Client: The target is a bacterial arginyl-tRNA synthetase, possibly just one domain: MLLNVSYTDKRITKKIDEAVGKPFTLKERWAMGGIGSPKLFITETSIGIRNLLILDNNLDQCNIELRPRGIILRFRSLLETYALVIPFYKLTLYKGDIGIYSIYRDHYYVKVKADTKAIQKFFIKLQNYKADNAPTSIDDL

The starting nanobody, numbered sequentially, is: QLQLVESGGGLVQAGGSMRLSCAASRNIGGYAVGWHRQAPGKQRELVAKIYGDRTDYADSVKGRFTISRDNTKNTVYLQMNSLKVEDTAVYYCAAVDPKLLEAYWGQGTQVTVSS

In silico complex, binder last:
Amino acid sequence: MLLNVSYTDKRITKKIDEAVGKPFTLKERWAMGGIGSPKLFITETSIGIRNLLILDNNLDQCNIELRPRGIILRFRSLLETYALVIPFYKLTLYKGDIGIYSIYRDHYYVKVKADTKAIQKFFIKLQNYKADNAPTSIDDL
Amino acid sequence: QLQLVESGGGLVQAGGSMRLSCAASRNIGGYAVGWHRQAPGKQRELVAKIYGDRTDYADSVKGRFTISRDNTKNTVYLQMNSLKVEDTAVYYCAAVDPKLLEAYWGQGTQVTVSS
């Protein structure tokens, strides 16, 4: 689910919260050592996201926020913020080439550089949290 | 299907002015529209964009170039002032529908700035 999240909208917030859960509390964020990625540099995307990025002067950057049941991948385009909202049961994380992580939701994907310890630690945290907290089958949904 | 046709390019002396037009085959009021350029041997770069009432420019053209939209909303313009030899390139119009995630490109118009 790819959404424009630039403006406060209760319908959009409800859709995100239903898909991936509400934001972690401050206590939970502290216990987890933070829930957001460092700045990630995009190396490749699916066509729809690429089409948004052709009118952007920024350095093709995104960040990832962890939610109780999934993730939110945010990037800027057109002076606005877009979010790829990915529940864990739709999330595929793939480490392909050296220093590259691929993040998939259906036909959407984003590939990012993961060449610092901070970025690698975030992806390890994400993979561990997904393993501990994601449904084991589609029937658990 | 959206078609974009650029016009207004040509030869101009340094310090001169030129206006490019990007004519759309249908209404593009909901689209983001931008001008890219590509000089020989260089990567294509975005120089100006317009989306709703928002405009933005590459640092290399700020204060010299102005992007605008026609009242009919089917044509986008690039007014280029104080032209430099470094502005020599093929200029392309691009339009993006951010709801459908679709992008369209014109075929380009040559701008040549002579000293």
């Amino acid at each position: 689910m790819l959404l424009n999240v630039s403006y406060t909208d209760k319908r959009i917030t409800k859709k995100i919260d239903e898909a991936v859960g509400k934001p972690f509390t401050l206590k939970e964020r502290w216990a987890m050592g933070g829930i957001g990625s460092p700045k990630l540099f995009i190396t490749e995307t699916s066509i729809g996201i690429r089409n948004l990025l052709i009118l952007d002067n920024n350095l093709d950057q995104c960040n990832i926020e962890l939610r109780p049941r999934g993730i939110i991948l945010r990037f800027r385009s057109l002076l606005e913020t877009y979010a790829l909202v990915i529940p864990f049961y739709k999330l595929t994380l793939y480490k392909g080439d050296i220093g590259i992580y691929s993040i998939y939701r259906d036909h959407y994907y984003v590939k990012v550089k993961a060449d610092t310890k901070a970025i690698q630690k975030f992806f390890i945290k994400l993979q561990n949290y997904k393993a501990d907290n994601a449904p084991t089958s589609i029937d658990d949904l | 299907q959206l078609q974009l046709v650029e016009s207004g390019g040509g030869l101009v002396q340094a310090g001169g002015s030129m206006r490019l037009s990007c004519a759309a085959s249908r209404n593009i009021g909901g689209y983001a529209v931008g001008w890219h350029r590509q000089a020989p041997g260089k990567q294509r770069e975005l120089v100006a964009k317009i989306y709703g009432d928002r405009t933005d420019y590459a640092d290399s053209v700020k204060g010299r170039f102005t992007i605008s939209r026609d009242n009919t909303k089917n044509t986008v313009y690039l007014q280029m002032n104080s032209l430099k030899v470094e502005d020599t390139a093929v200029y392309y119009c691009a339009a993006v529908d951010p709801k459908l995630l679709e992008a369209y490109w014109g075929q380009g118009t040559q701008v040549t700035v002579s000293s």

Consultant: All structures, and all gains or losses in binding, are computed rather than measured.

Client: After changing the binder's alanine 32 to tryptophan, tyrosine 51 to lysine and alanine 94 to phenylalanine, does it bind more or less avidly?

Consultant: Less avidly, the predictions suggest. In the parent, meaning the best design so far, Ala32 in CDR1 and Tyr51 in CDR2 rest against target Leu78, while Ala94 in CDR3 grazes target Ile54. The candidate has no reliable pose. Crowding is plausible, but no single substitution can be blamed.

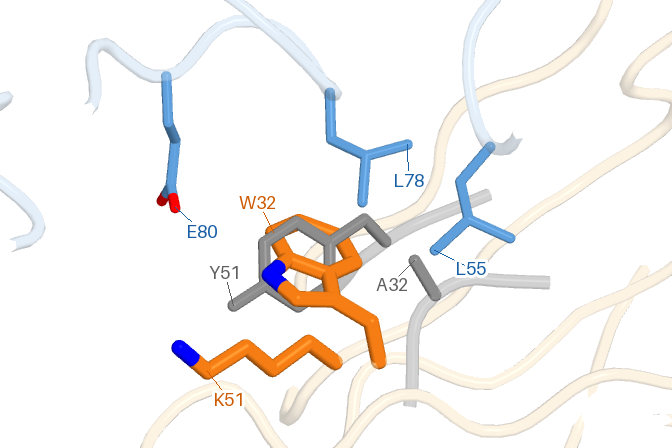
Alanine 32 to tryptophan and tyrosine 51 to lysine, old side chains gray and new orange, with target Leu55, Leu78 and Glu80 blue. Here and below, any dashes link polar atoms that lie close in one sampled model; only those that persist from model to model count as bonds in the text.

Client: Lysine 99 to glutamate would impair recognition. True?

Consultant: True, recognition is predicted to suffer. This CDR3 lysine has no steady partner on the target, yet reversing its charge leaves the pose uncertain. The contacts don't explain why.

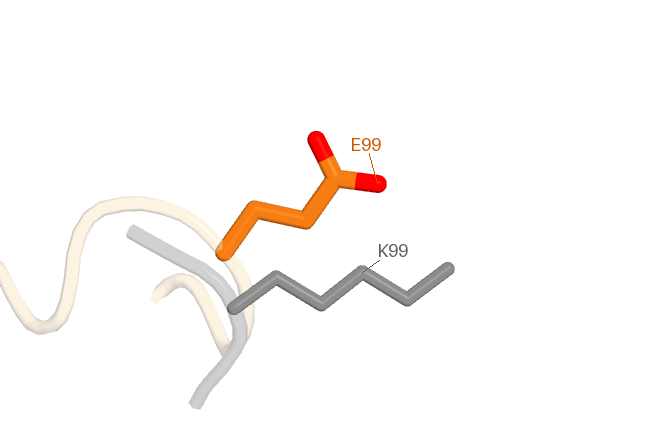
Lysine 99 to glutamate, with no target residue close enough to draw.

Client: Is binding enhanced by alanine 32 to methionine, valine 33 to tryptophan and alanine 103 to serine?

Consultant: No, predicted binding is diminished. Binder Ala32 meets target Leu78, Val33 brushes target Leu55, and Ala103 in CDR3 lies against target Asn51. All three side chains grow, perhaps too much, but the candidate cannot be placed reliably.

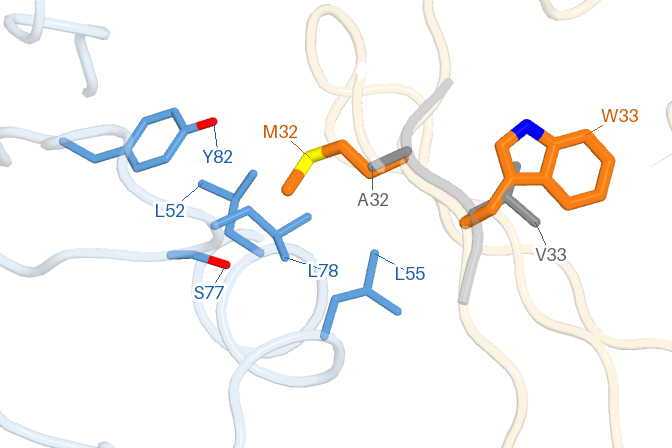
Alanine 32 to methionine and valine 33 to tryptophan, near target Leu52, Leu55 and Leu78.

Client: With tyrosine 51 to arginine, proline 98 to leucine and alanine 103 to glycine, is binding more or less avid?

Consultant: Less avid, as modelled. The parent's Tyr51 and Pro98 both touch target Leu78, and its Ala103 touches target Asn51. No dependable pose emerges. Losing proline and gaining glycine could loosen CDR3, though the three effects aren't separated here.

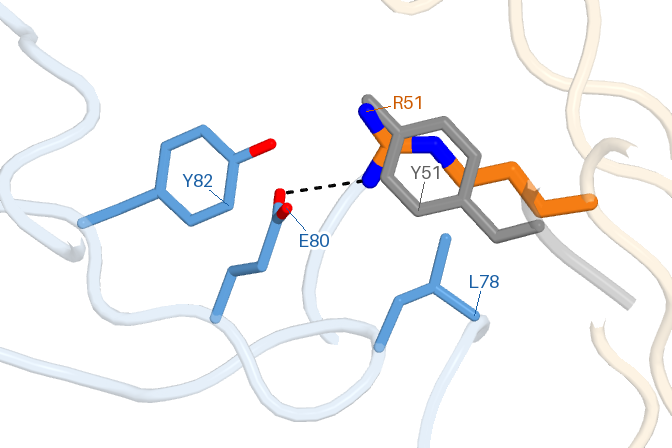
Tyrosine 51 to arginine, with target Leu78, Glu80 and Tyr82.

Client: Proline 98 to leucine alone would impair recognition. True?

Consultant: True, according to the prediction. The proline ring that leans on target Leu78 is gone, and the pose becomes doubtful. This particular parent may depend on that contact or on proline's stiffness.

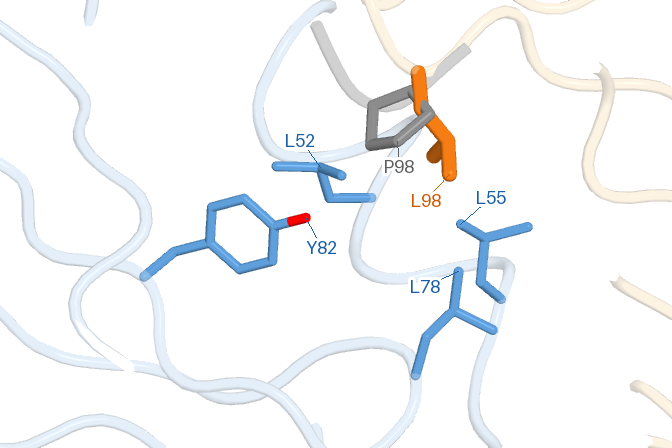
Proline 98 to leucine, with target Leu52, Leu55, Leu78 and Tyr82.

Client: Does tyrosine 51 to asparagine enhance binding?

Consultant: Yes, computed binding is enhanced. Where tyrosine presses against target Leu78, asparagine hydrogen-bonds to that residue's backbone, and binder Val96 gains contact with target Leu52. The short amide may let the binder settle closer. This candidate becomes the parent.

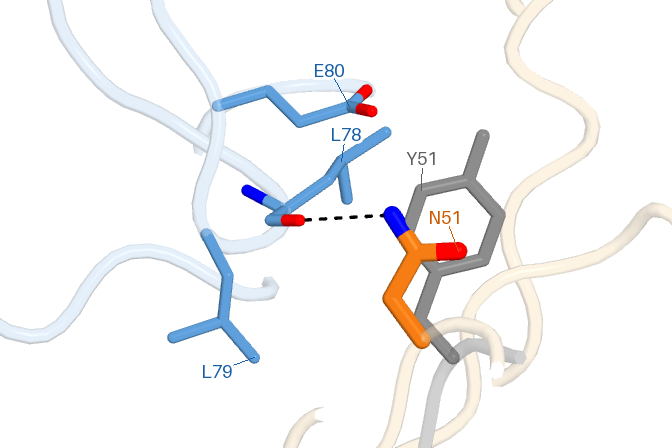
Tyrosine 51 to asparagine, beside target Leu78, Leu79 and Glu80.

Client: After asparagine 51 to arginine, aspartate 56 to glycine and proline 98 to leucine, does the nanobody bind more or less avidly?

Consultant: More avidly, by prediction, so all three carry forward. Arg51 trades the backbone hydrogen bond for a salt bridge with target Glu80. Gly56 largely gives up aspartate's contact with target Leu79, and Leu98 sits against target Tyr82, which proline only grazes.

The pose shifts too: framework Leu46 moves from target Leu55 to Leu78 and Leu79, and framework His36 switches its hydrogen bond from the backbone of target Ile54 to that of Leu55. No substitution earns sole credit. Arg51 and Leu98 both appear in earlier losing candidates, so context seems to matter.

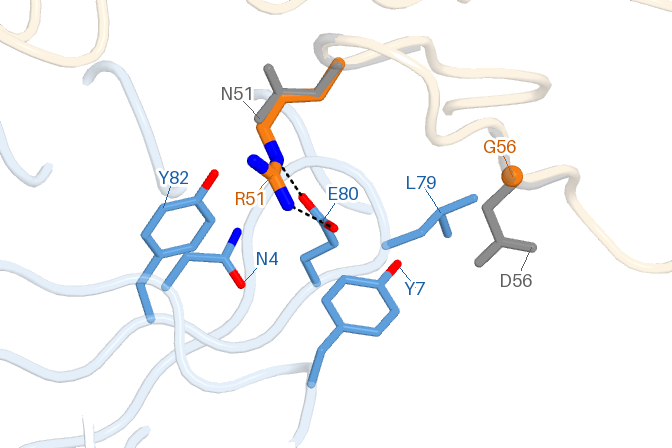
Asparagine 51 to arginine and aspartate 56 to glycine near target Leu79 and Glu80, with the old binder laid onto the new pose.

Client: Valine 96 to isoleucine would impair recognition. True?

Consultant: Not true; recognition is expected to improve. This CDR3 residue keeps its contacts with target Leu52 and Leu55 and adds target Asn51. One extra carbon probably fills space against the helix while preserving valine's branching near the backbone. This is the new parent.

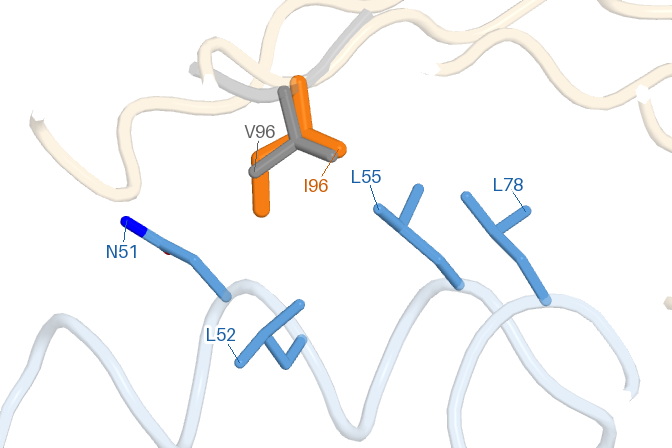
Valine 96 to isoleucine, with target Asn51, Leu52 and Leu55.

Client: Is binding enhanced by glutamate 102 to serine?

Consultant: No, it is essentially unaltered in the predictions. Either side chain at this CDR3 position only skims target Asn51, so the charge seems to contribute little. The parent stays.

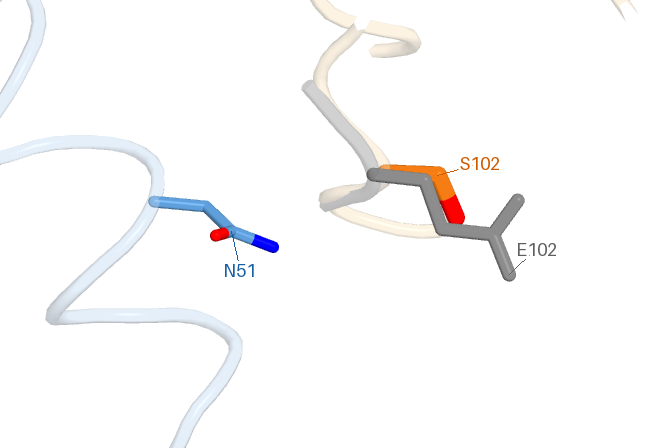
Glutamate 102 to serine, beside target Asn51.

Client: After lysine 49 to tyrosine, leucine 101 to histidine and alanine 103 to serine, is binding more or less avid?

Consultant: Far less avid, as computed, with no trustworthy pose. The parent's Lys49, in CDR2, lies along target Leu78 and Leu79 and forms a salt bridge with target Glu80. Its Leu101, in CDR3, nestles among target Leu2, Gly48, Leu52 and Tyr108, and its Ala103 meets target Asn51. Both charge pairing and hydrophobic packing may suffer.

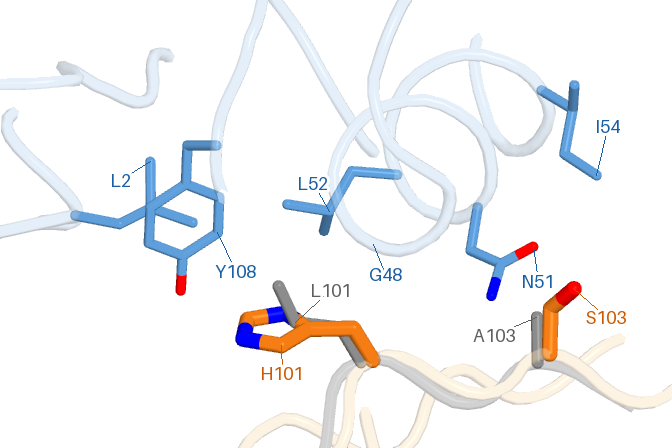
Leucine 101 to histidine and alanine 103 to serine, laid onto the parent's pose near target Asn51, Leu52 and Tyr108.

Client: Leucine 101 to lysine would impair recognition. True?

Consultant: True, and the predicted loss is large. Leucine fills that mostly nonpolar pocket while its backbone hydrogen-bonds to target Asn51. With lysine the binder finds no convincing position, probably because burying a charge there is costly.

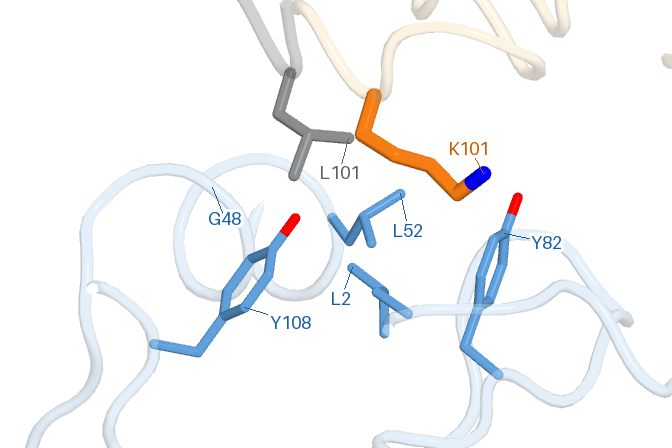
Leucine 101 to lysine, among target Leu2, Gly48, Leu52 and Tyr108.

Client: Does arginine 51 to tyrosine enhance binding?

Consultant: No, modelled binding is greatly diminished, and the pose is unresolved. Tyrosine cannot replace the salt bridge with target Glu80. Although it is the starting residue, the shifted interface appears to rely on arginine here.

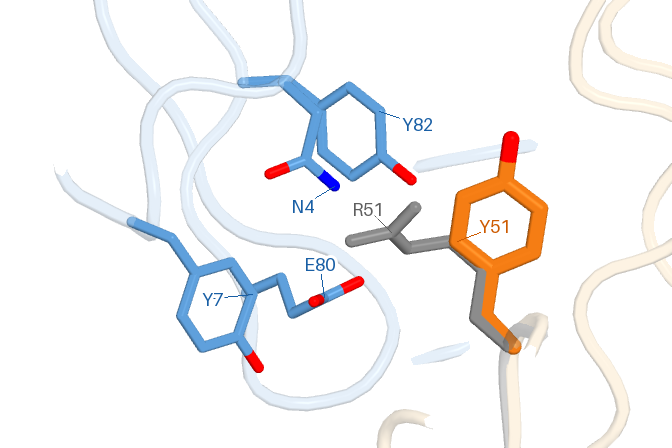
Arginine 51 to tyrosine, laid onto the parent's pose near target Glu80 and Tyr82.

Client: After isoleucine 96 to leucine, does the nanobody bind more or less avidly?

Consultant: Far less avidly, the prediction says. Isoleucine fits against target Asn51, Leu52 and Leu55, whereas leucine yields no reliable arrangement. Their sizes match, so shape is the likely cause: leucine branches farther from the backbone than isoleucine or valine.

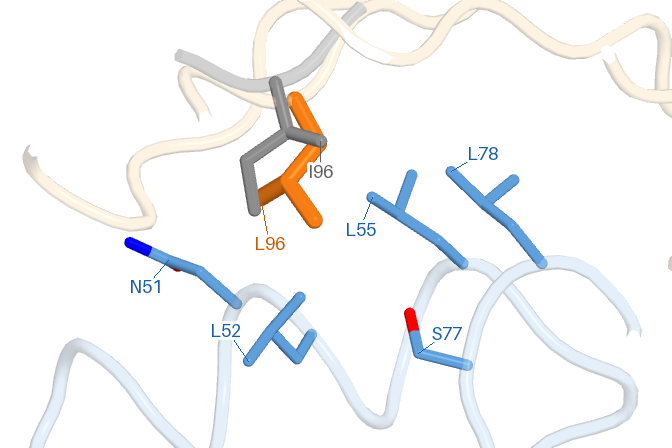
Isoleucine 96 to leucine, laid onto the parent's pose near target Asn51, Leu52 and Leu55.

Client: Leucine 98 to proline would impair recognition. True?

Consultant: True, predicted recognition falls sharply. In this parent Leu98 only brushes target Leu52 and Tyr82, and proline makes no lasting contact. The pose shifts, however: binder Lys49 swaps its salt bridge from target Glu80 to target Asp56, its partner in the starting design, and binder Leu46 leaves target Leu79. Leucine may therefore act indirectly, supporting the newer pose, even though it is unfavorable alone in the starting design.

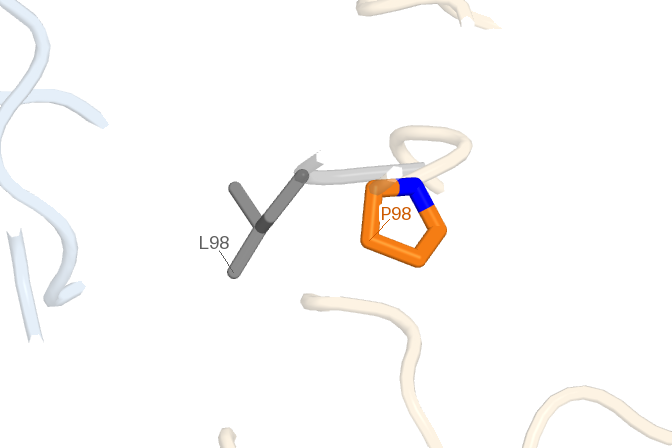
Leucine 98 to proline, with the old binder laid onto the new pose and no target residue close enough to draw.

Client: Is binding enhanced by glycine 34 to phenylalanine, lysine 49 to tyrosine and arginine 51 to asparagine?

Consultant: No, it is predicted to be much diminished, and the binder sits differently. In CDR1, Gly34 grazes target Leu78, whereas Phe34 lies against target Asn51 and Leu55. Binder Tyr49 meets target Ile54 and Leu55, and binder Asn51 scarcely reaches target Leu55 and Leu78. The new packing apparently cannot repay the loss of both salt bridges to target Glu80.

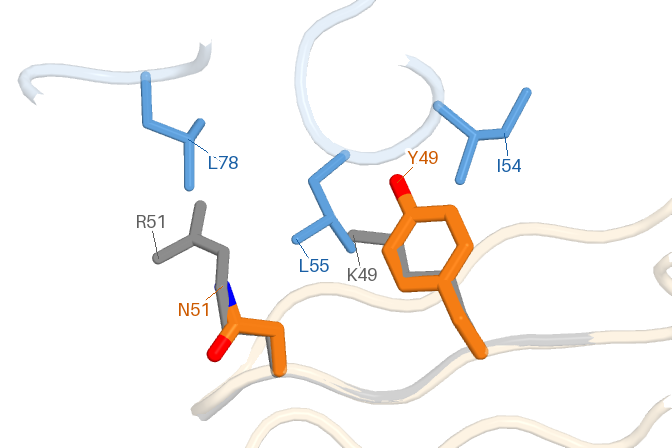
Lysine 49 to tyrosine and arginine 51 to asparagine near target Ile54, Leu55 and Leu78, with the old binder laid onto the new pose.

Client: With leucine 101 to histidine alone, is binding more or less avid?

Consultant: Far less avid, as modelled, with no dependable placement. A flat, polar ring is probably a poor match for the pocket that leucine fills among target Leu2, Gly48, Leu52 and Tyr108, echoing the lysine result.

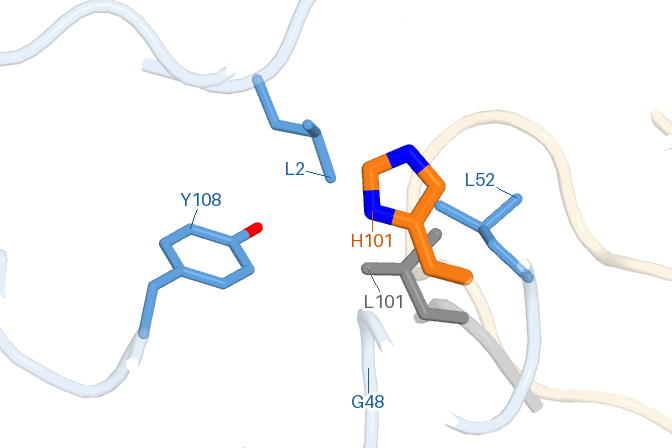
Leucine 101 to histidine, among target Leu2, Gly48, Leu52 and Tyr108.

Client: Lysine 49 to serine, arginine 51 to leucine and glutamate 102 to threonine would impair recognition. True?

Consultant: True, severely so in the predictions, and no clear pose remains. Neither serine nor leucine can pair with the charge on target Glu80. That seems the likelier cause, since binder position 102 hardly reaches target Asn51 and tolerates serine, though threonine isn't tested alone. The parent stays.

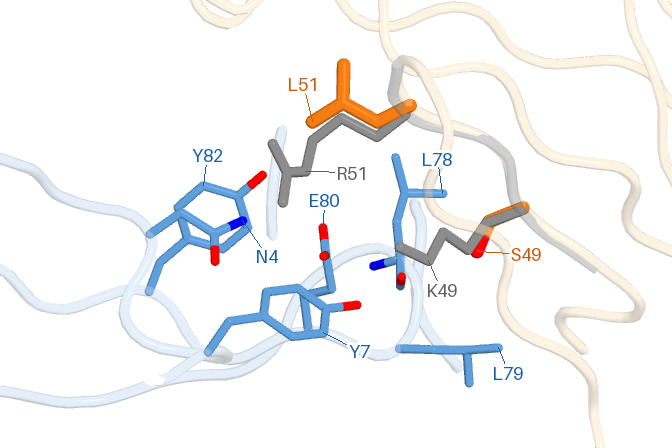
Lysine 49 to serine and arginine 51 to leucine, laid onto the parent's pose near target Leu78, Leu79 and Glu80.

Client: Which design is best overall?

Consultant: The one combining tyrosine 51 to arginine, aspartate 56 to glycine, valine 96 to isoleucine and proline 98 to leucine. It has a confidently modelled interface and is predicted to bind far better than the start: QLQLVESGGGLVQAGGSMRLSCAASRNIGGYAVGWHRQAPGKQRELVAKIRGDRTGYADSVKGRFTISRDNTKNTVYLQMNSLKVEDTAVYYCAAIDLKLLEAYWGQGTQVTVSS

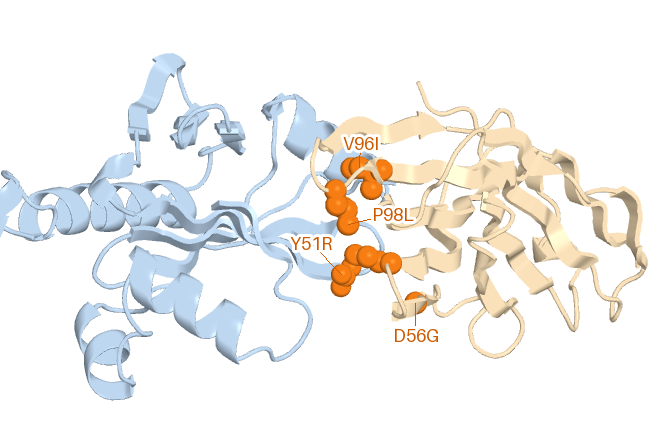
The final complex, target pale blue and binder pale orange, with side chains that differ from the start as orange spheres.

Client: What does this target want from a binder?

Consultant: The predictions favor positive charges at binder positions 49 and 51, lysine and arginine, paired with target Glu80. They favor Leu101 in the target's nonpolar pocket and Ile96 against its helix, with Leu98 helping in this setting. The framework contributes too, with His36 and Trp105 on target Leu55 and Leu46 on target Leu78 and Leu79. The predictions argue against polar or charged residues at binder position 101, leucine at 96, and giving up the salt bridges. Added bulk in CDR1 also fares poorly, though it is only tested alongside other substitutions.